Student: The target is a STAS/SEC14 domain-containing protein from Pontibacter.

Its sequence is: MLLHKDGLIELNYDVKWDVLSVRWPDLNGITISELEFSFAKLIDTLRHYDIKNMLIDTTASKVSEITQEQHLSLLIRFVKLVMTTRLQKLARIETADAGRENVVDIAAEEAINRLGIQFDFRNFSDEVSALEWLKQA

The starting minibinder is: GDDAAEAAIARFRNFLENYEYDELPDLIPHFVRKLAGRDRTEAIAFLERAKEELLRKVEEQAGSGRYPELSAVKDEFLRVVDIHKAKLEAQ

Predicted starting complex, target first:
Amino acid sequence: MLLHKDGLIELNYDVKWDVLSVRWPDLNGITISELEFSFAKLIDTLRHYDIKNMLIDTTASKVSEITQEQHLSLLIRFVKLVMTTRLQKLARIETADAGRENVVDIAAEEAINRLGIQFDFRNFSDEVSALEWLKQA
Amino acid sequence: GDDAAEAAIARFRNFLENYEYDELPDLIPHFVRKLAGRDRTEAIAFLERAKEELLRKVEEQAGSGRYPELSAVKDEFLRVVDIHKAKLEAQ
């Protein structure tokens, strides 16, 4: 079920499994205001529908025009927003870009050790494995 | 029973009477969690009743200066209600 679509994100909800699938935005050429609007819609969706499981789809997302510091800062900002929701599990589809994956690993480590997130986060090589994990009780 | 669902509806109606329309989608998960923790049937009854109250308010406010504010949240509110009801019925 499509809950929201803008120029940056698309939100599809599986009511049966309580999974929100998020098409992650292309980060090249966006403004902070555009990103903040899309993130606010995502967080409102998690709250309004009391969603417990999220899948991040990185297929359409590019990061080649931002620095690793900018990317890390954006990820930490996103984590802080998700911490205000009742989300329990966050699955992400990993990319073939080792530098990008390293930034994600740093963000995850900071989220766990410094921010004290209460949701479980995991990377997966494919959507099938990610969905299997999200559907577990 | 009826008392818990009626109390939730009374609070919901108070938001409508005070024109606090942008708060309405946020209220649904709060009331559903509270009611469903006791009785899933009470949560469903609340959802059906809240939908009726909103639609009555929409009809009442038609043509008024405050209708655009209510109309702006109507579709999201109805979708939130329908999805919560579907989630409860799938349990």
């Amino acid at each position: 079920m499509l809950l929201h679509k803008d120029g940056l994100i698309e939100l599809n909800y599986d009511v049966k499994w309580d999974v929100l699938s998020v098409r992650w935005p292309d980060l090249n050429g966006i403004t902070i205001s555009e990103l903040e609007f899309s993130f606010a819609k995502l967080i409102d969706t998690l709250r309004h529908y009391d969603i417990k499981n999220m899948l991040i789809d990185t297929t359409a997302s590019k990061v080649s025009e931002i620095t690793q510091e900018q990317h890390l800062s954006l990820l930490i900002r996103f984590v802080k927003l998700v911490m205000t929701t009742r989300l329990q599990k966050l699955a992400r589809i990993e990319t073939a870009d080792a530098g990008r994956e390293n930034v994600v690993d740093i963000a995850a480590e900071e989220a766990i050790n410094r921010l004290g997130i209460q949701f479980d986060f995991r990377n997966f090589s494919d959507e099938v494995s990610a969905l299997e994990w999200l559907k577990q009780a | 029973g009826d008392d818990a669902a009626e109390a939730a509806i009374a609070r919901f109606r108070n938001f409508l009477e005070n024109y606090e329309y942008d708060e309405l989608p946020d209220l649904i998960p709060h009331f559903v969690r509270k009611l469903a923790g006791r009785d899933r049937t009470e949560a469903i009854a609340f959802l059906e009743r809240a939908k009726e109250e909103l639609l009555r308010k929409v009809e009442e406010q038609a043509g008024s200066g405050r209708y655009p504010e209510l109309s702006a949240v109507k579709d999201e509110f109805l979708r939130v209600v329908d999805i919560h009801k579907a989630k409860l019925e799938a349990q």

Tutor: Every structure and outcome here is a computed prediction, with nothing measured in a lab.

Student: What do the binder edits P29F, R33M and R79V do?

Tutor: Predicted affinity falls. In the starting design, our baseline, Pro29 rests on the target's His48, Arg33 forms a salt bridge with its Asp50, and Arg79 lies against its Tyr49. Methionine cannot keep that charge pair, which may contribute. The candidate has no reliable placement on the target, so its new contacts are unknown.

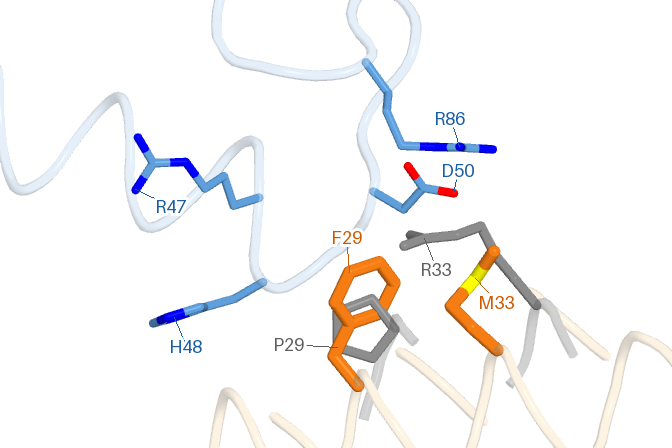
P29F and R33M near target Arg47, His48, Asp50 and Arg86, with old side chains gray, new ones orange and target residues blue. Each close-up shows one of several predicted models, with close polar atoms joined by dashes; only those that persist from model to model count as bonds in the text.

Student: How about D26M, V80Q and I83V?

Tutor: This candidate is predicted to bind far worse. The baseline's Asp26 hydrogen-bonds to target His48, while its Val80 and Ile83 both meet target Tyr49. A polar glutamine may be a poor partner for that ring, but the new geometry is uncertain and no edit can be singled out.

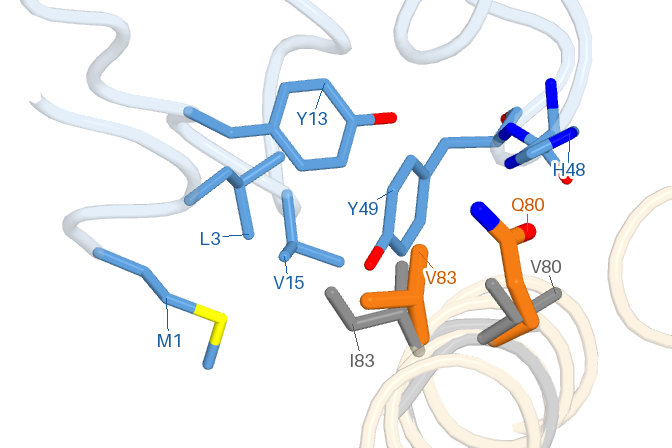
I83V and V80Q, overlaid on the baseline pose, near target Met1, Tyr13, His48 and Tyr49.

Student: And R33N with E76N?

Tutor: The pair is expected to hurt. Binder Arg33 pairs with target Asp50, and binder Glu76 hydrogen-bonds to target His48. Asparagine is neutral and shorter than either, so it may reach neither partner, though its position is unresolved.

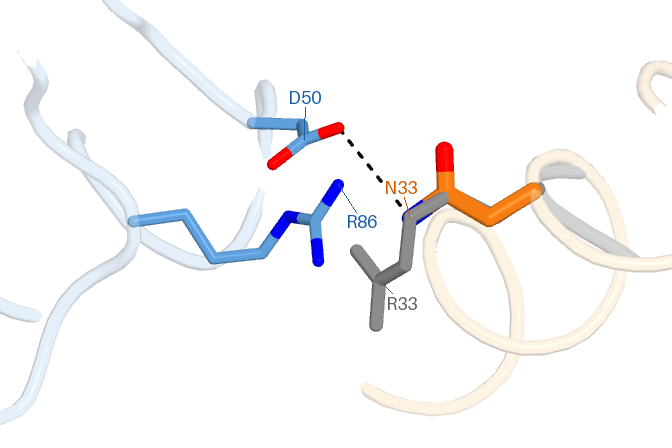
R33N beside target Asp50 and Arg86.

Student: What happens with E76I, I83N and A86L?

Tutor: Predicted binding is greatly reduced, with no dependable pose. Binder Ile83 sits against the target's Met1, Tyr13 and Tyr49, a largely nonpolar patch that probably suits asparagine badly. Isoleucine also lacks the hydrogen-bonding group of binder Glu76, and leucine adds bulk where binder Ala86 only grazes target Val15.

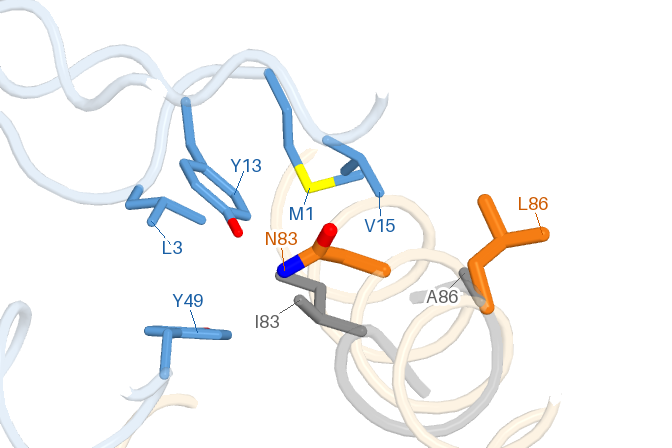
I83N and A86L near target Met1, Tyr13, Val15 and Tyr49.

Student: What about P29K, E76D and R79E?

Tutor: Predicted affinity falls sharply. Lysine brings a charge to where binder Pro29 meets target His48, aspartate shortens the reach toward that histidine, and glutamate reverses the charge beside target Tyr49. Any of these could matter, and the modelled complex is too uncertain to separate them.

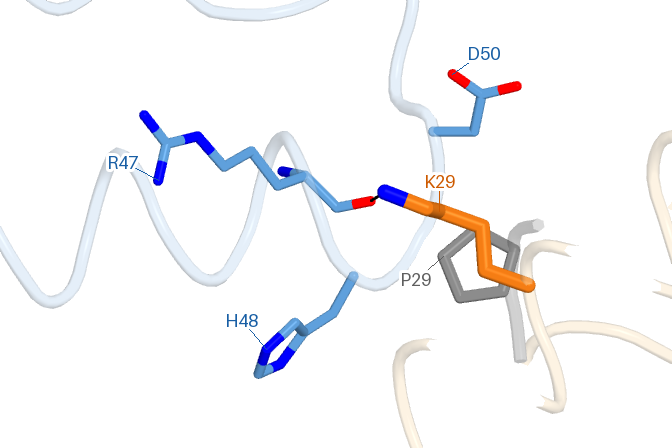
P29K near target Arg47, His48 and Asp50.

Student: How does a candidate with P25Y and K87G fare?

Tutor: Those edits are predicted to be very damaging. Binder Lys87 makes a salt bridge to target Asp18 and hydrogen-bonds to the target's Tyr13 and the backbone of its Tyr49 and Asp50. Glycine has no side chain to do this, a plausible cause. However, binder Pro25, which touches target His48, changes too, and no clear pose emerges.

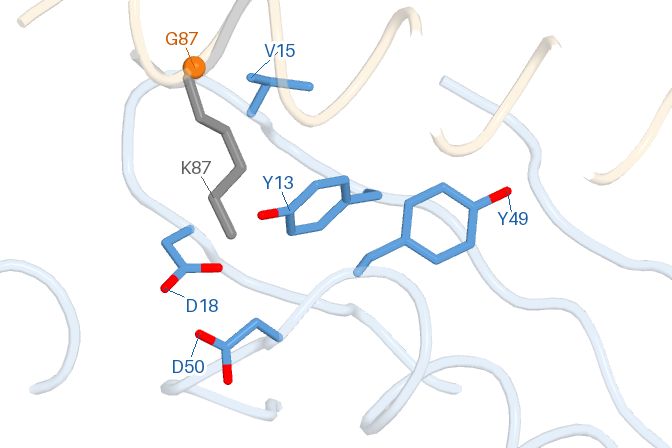
K87G, superposed on the baseline pose, with target Tyr13, Asp18, Tyr49 and Asp50.

Student: Suppose the edits are R33F, E76M and R79Y.

Tutor: Predicted binding is reduced. The replacements are all uncharged, giving up the groups that form the salt bridge to target Asp50 and the hydrogen bond to target His48. Aromatic rings could offer packing in exchange, but where they settle is unclear.

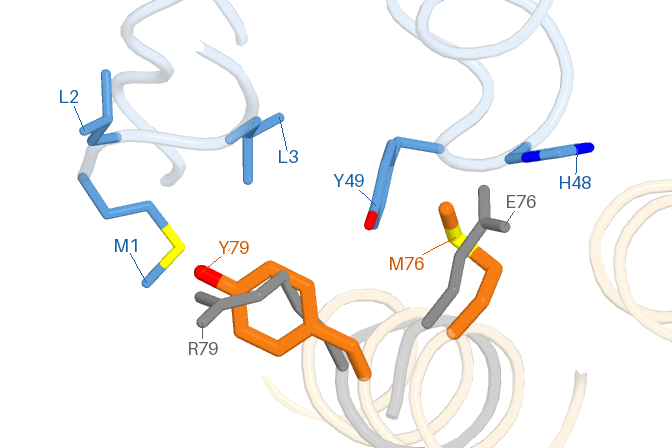
R79Y and E76M near target Leu3, His48 and Tyr49.

Student: And E76T with V80W?

Tutor: That candidate is predicted to bind worse. Binder Val80 fits against target His48 and Tyr49, where tryptophan may be too large, and threonine has less reach toward that histidine than glutamate. Both are inferences from the baseline, as the candidate's own pose is doubtful.

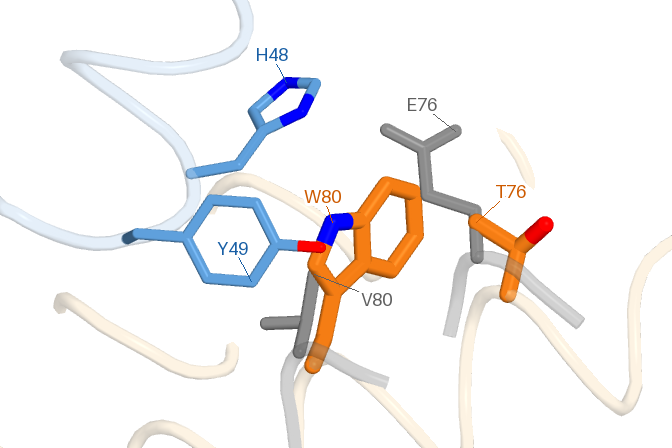
V80W and E76T beside target His48 and Tyr49.

Student: What comes of R33L, R79E and I83M?

Tutor: A large fall in predicted affinity. Leucine cannot pair with target Asp50, glutamate offers target Tyr49 less surface than arginine, and flexible methionine may fit beside target Tyr13 less snugly than isoleucine. There are no trustworthy new contacts to check these ideas against.

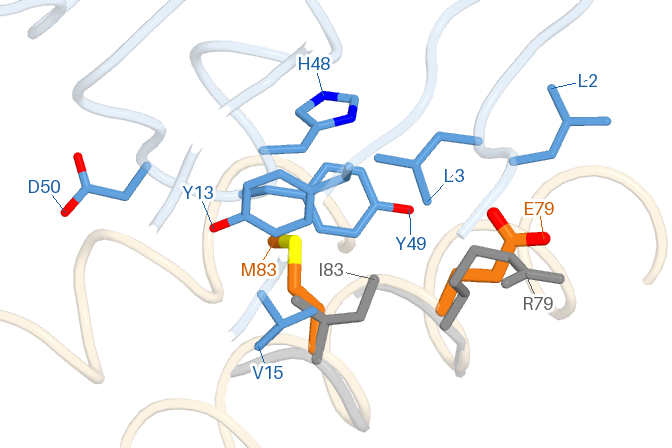
I83M and R79E, placed on the baseline pose, near target Leu3, Tyr13 and Tyr49.

Student: What about R33K, R79L and V80A?

Tutor: They are expected to hurt badly. Lysine keeps the positive charge near target Asp50, though with less reach. The other edits shrink side chains lying against target Tyr49, so lost packing is a possible reason, but the binder's placement is unsettled.

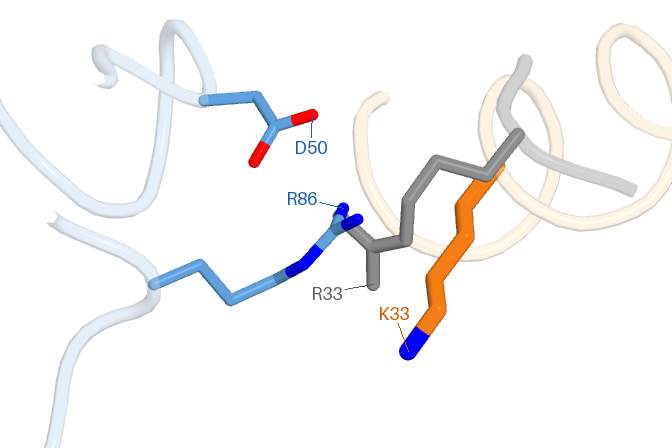
R33K with target Asp50 and Arg86.

Student: And R33L, E76R and I83Y?

Tutor: Predicted binding is much reduced, again without a reliable pose. Tyrosine may crowd the space binder Ile83 occupies by target Tyr13 and Tyr49. The candidate also removes the charged partner of target Asp50 and reverses the charge next to target His48.

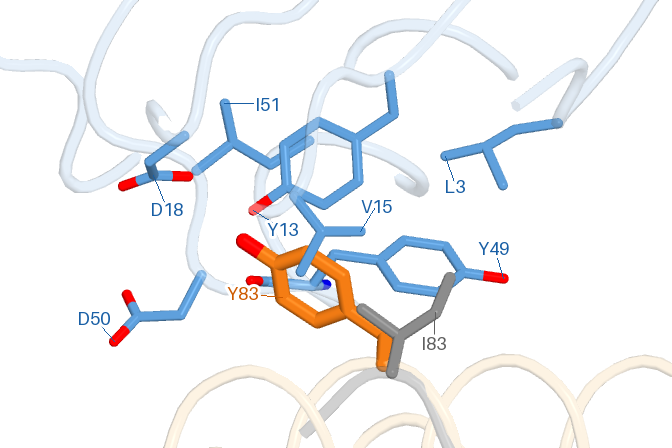
I83Y, overlaid on the baseline pose, among target Tyr13, Val15, Asp18 and Tyr49.

Student: How do E76M and I83N do together?

Tutor: They are predicted to be severely damaging. As in the earlier candidate with I83N, a polar amide replaces a hydrocarbon facing target Met1, Tyr13 and Tyr49. Both candidates also replace binder Glu76 and lack a clear pose, so asparagine remains only a suspect.

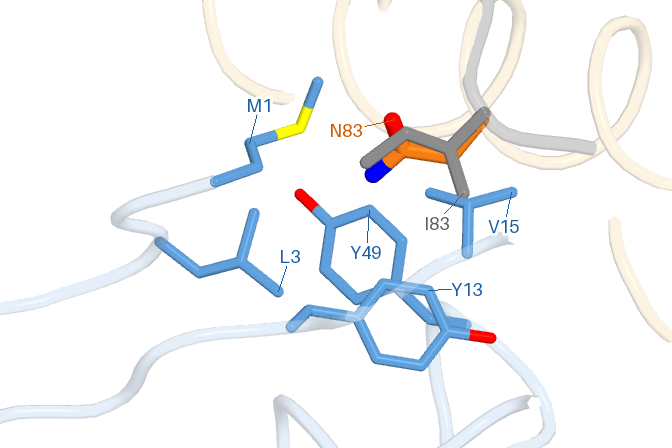
I83N, set on the baseline pose, near target Met1, Tyr13 and Tyr49.

Student: What of P29F, R79K and I83V?

Tutor: Predicted affinity falls. Phenylalanine is much bulkier than the proline beside target His48, while the other edits trim side chains touching target Tyr49 and preserve their character. With the new arrangement uncertain, the contacts cannot say which matters.

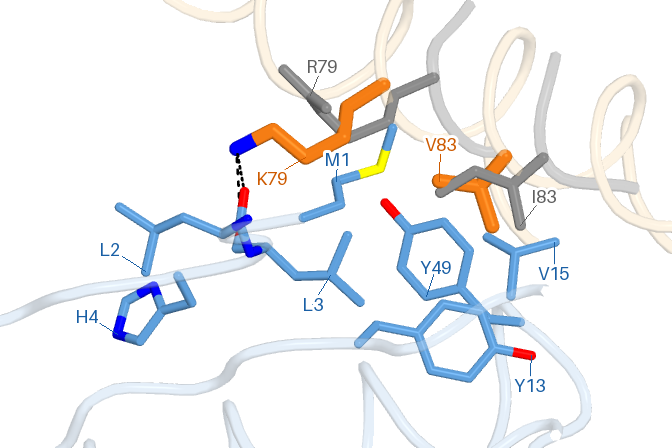
I83V and R79K near target Met1, Leu3, Tyr13 and Tyr49.

Student: And P29V with I83V?

Tutor: Predicted affinity rises, and this candidate becomes the baseline. Binder Val29 touches target Asp50 as well as His48, and binder Val83 still meets target Met1, Tyr13 and Tyr49. The binder's Arg79 gains a hydrogen bond to target Tyr49, and its Lys87 settles against target Tyr13. Meanwhile, target His48 loses its hydrogen bonds with binder Asp26 and Glu76 and its packing with binder Val80. The valines may allow a better overall seating, though neither earns the credit alone.

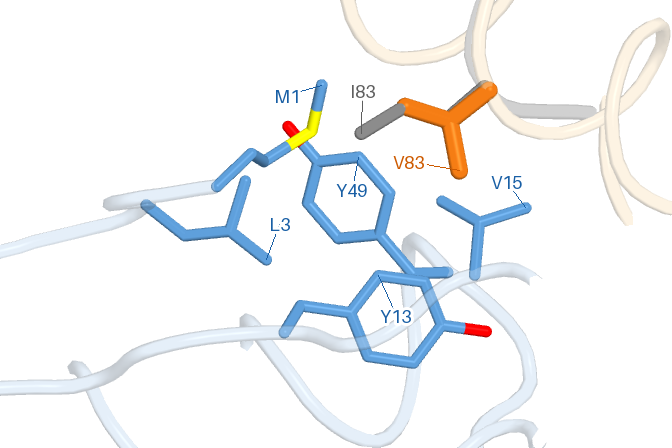
I83V with target Met1, Tyr13 and Tyr49.

Student: From there, what do E76I, R79V and V83F do?

Tutor: The candidate is predicted to bind far worse and cannot be placed reliably. Binder Glu76 now only skims the target, so the other edits seem likelier causes. Valine cannot reproduce the hydrogen bond from binder Arg79 to target Tyr49, and phenylalanine may overfill the site of binder Val83.

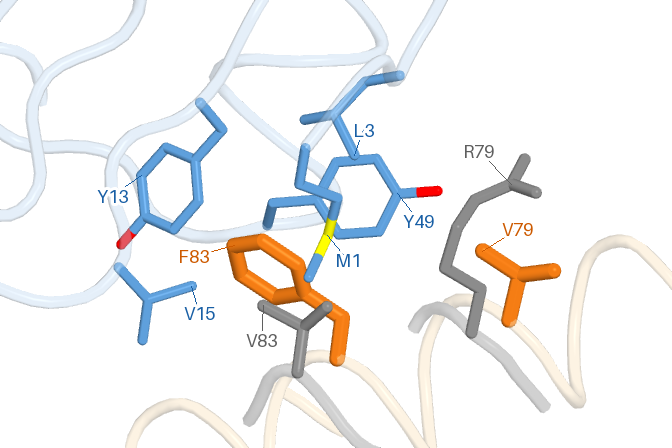
V83F and R79V near target Met1, Leu3, Tyr13 and Tyr49.

Student: How about F15K, D26M and V73A?

Tutor: Predicted binding is improved, and all three edits join the baseline. Binder Asp26 only brushes target Arg47 and His48, whereas methionine lies against both, probably helped by its longer, flexible chain. Binder Arg79 loses its hydrogen bond to target Tyr49. Binder positions 15 and 73 have no consistent target contact before or after, but could act indirectly. D26M also appears in an earlier, much poorer candidate, so an unfavorable combination need not condemn each member.

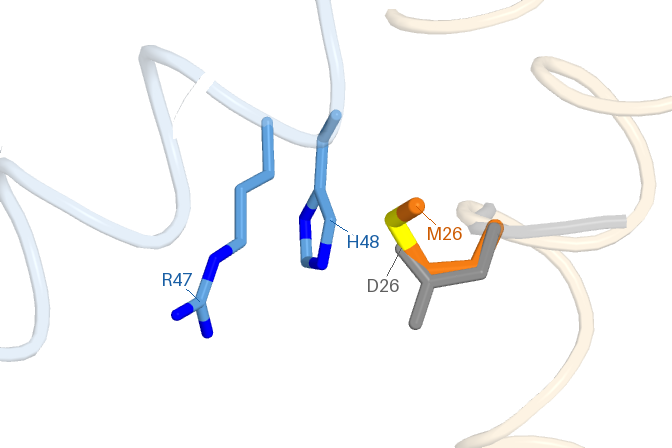
D26M beside target Arg47 and His48.

Student: What happens with M26V, R79T and A86G?

Tutor: They are expected to hurt, so the baseline stays. Binder Val26 hardly reaches target His48. Binder Thr79 keeps contact with target Tyr49 but loses arginine's packing on target Leu3 and the hydrogen bond to its backbone. Glycine gives up a faint touch on target Val15, and binder Lys87 loses its packing on target Tyr13 and its bond to the target's Asp50 backbone. New packing by binder Val80 and Val83 apparently does not compensate.

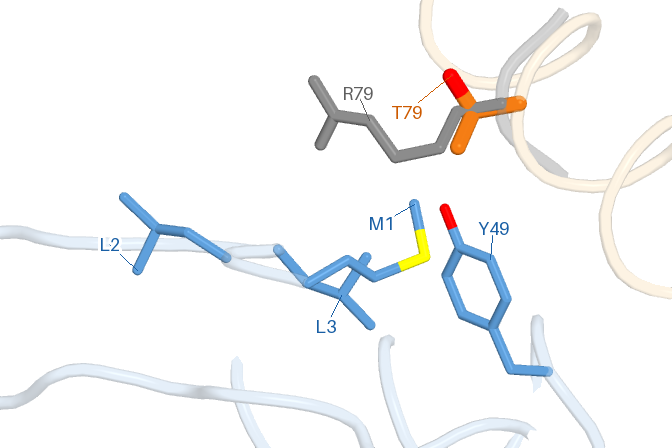
R79T near target Leu3 and Tyr49.

Student: And V29A with R33Y?

Tutor: Predicted affinity falls steeply. Binder Ala29 still touches target His48 but no longer its Asp50. Binder Tyr33 lies against target Arg86 as arginine does, and removing the closeness of two positive charges there is not enough to rescue the pair. Binder Lys87 also loses its packing on target Tyr13. These modest changes do not fully explain so large a drop.

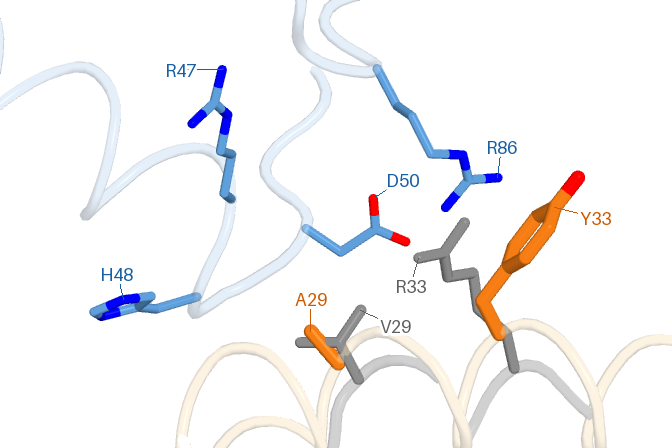
V29A and R33Y with target His48, Asp50 and Arg86.

Student: What about N18A, K57A and V80I?

Tutor: This candidate is predicted to bind better and becomes the baseline. Binder Val80 packs only against target Tyr49, while isoleucine, one carbon larger, reaches target His48 too, perhaps filling a small gap. Binder Arg33 also regains its salt bridge with target Asp50. Binder positions 18 and 57 make no lasting target contact, although alanine may stabilize their helices, so the credit cannot be assigned.

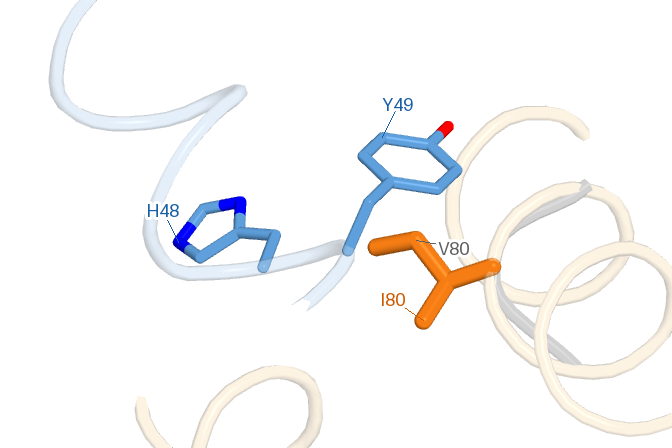
V80I beside target His48 and Tyr49.

Student: Which design is best overall?

Tutor: That one, carrying F15K, N18A, D26M, P29V, K57A, V73A, V80I and I83V. It is predicted to bind far better than the start, with a confidently modelled interface.

Its sequence is: GDDAAEAAIARFRNKLEAYEYDELPMLIVHFVRKLAGRDRTEAIAFLERAKEELLRAVEEQAGSGRYPELSAAKDEFLRIVDVHKAKLEAQ

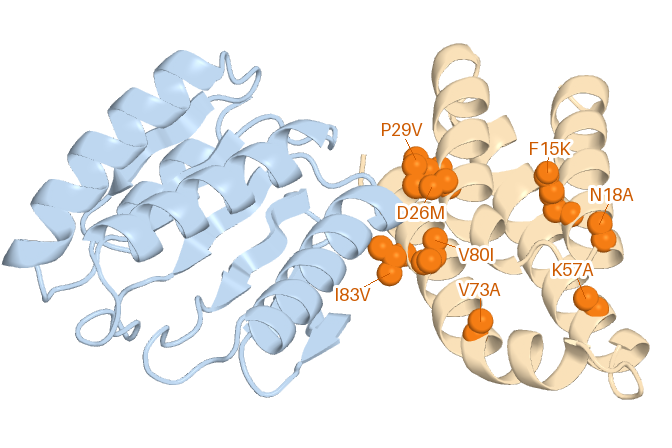
The whole final complex, with the target pale blue, the binder pale orange and side chains that differ from the start as orange spheres.

Student: So what does this target want from a binder?

Tutor: The predictions favor moderately sized nonpolar side chains around the target's His48 and Tyr49. On the binder's second helix, Pro25, Met26 and Val29 cover the histidine. On its fourth, Ile80 spans both rings, and Val83 meets target Met1, Tyr13 and Tyr49.

They also favor keeping the surrounding polar residues: binder Lys87 for target Asp18, Tyr13 and nearby backbone, binder Arg33 for target Asp50, and the long binder Arg79 across target Leu3 and Tyr49. Binder Glu76 hydrogen-bonds to that tyrosine, and binder His84, never edited, to the backbone of target His48.

What to avoid is less certain, because the edits always come in groups. The predictions disfavor candidates with aromatic rings at binder positions 29, 80 or 83, polar amides at 80 or 83, alanine at 29 or 80, or replacements for the binder's Arg33, Glu76, Arg79 or Lys87.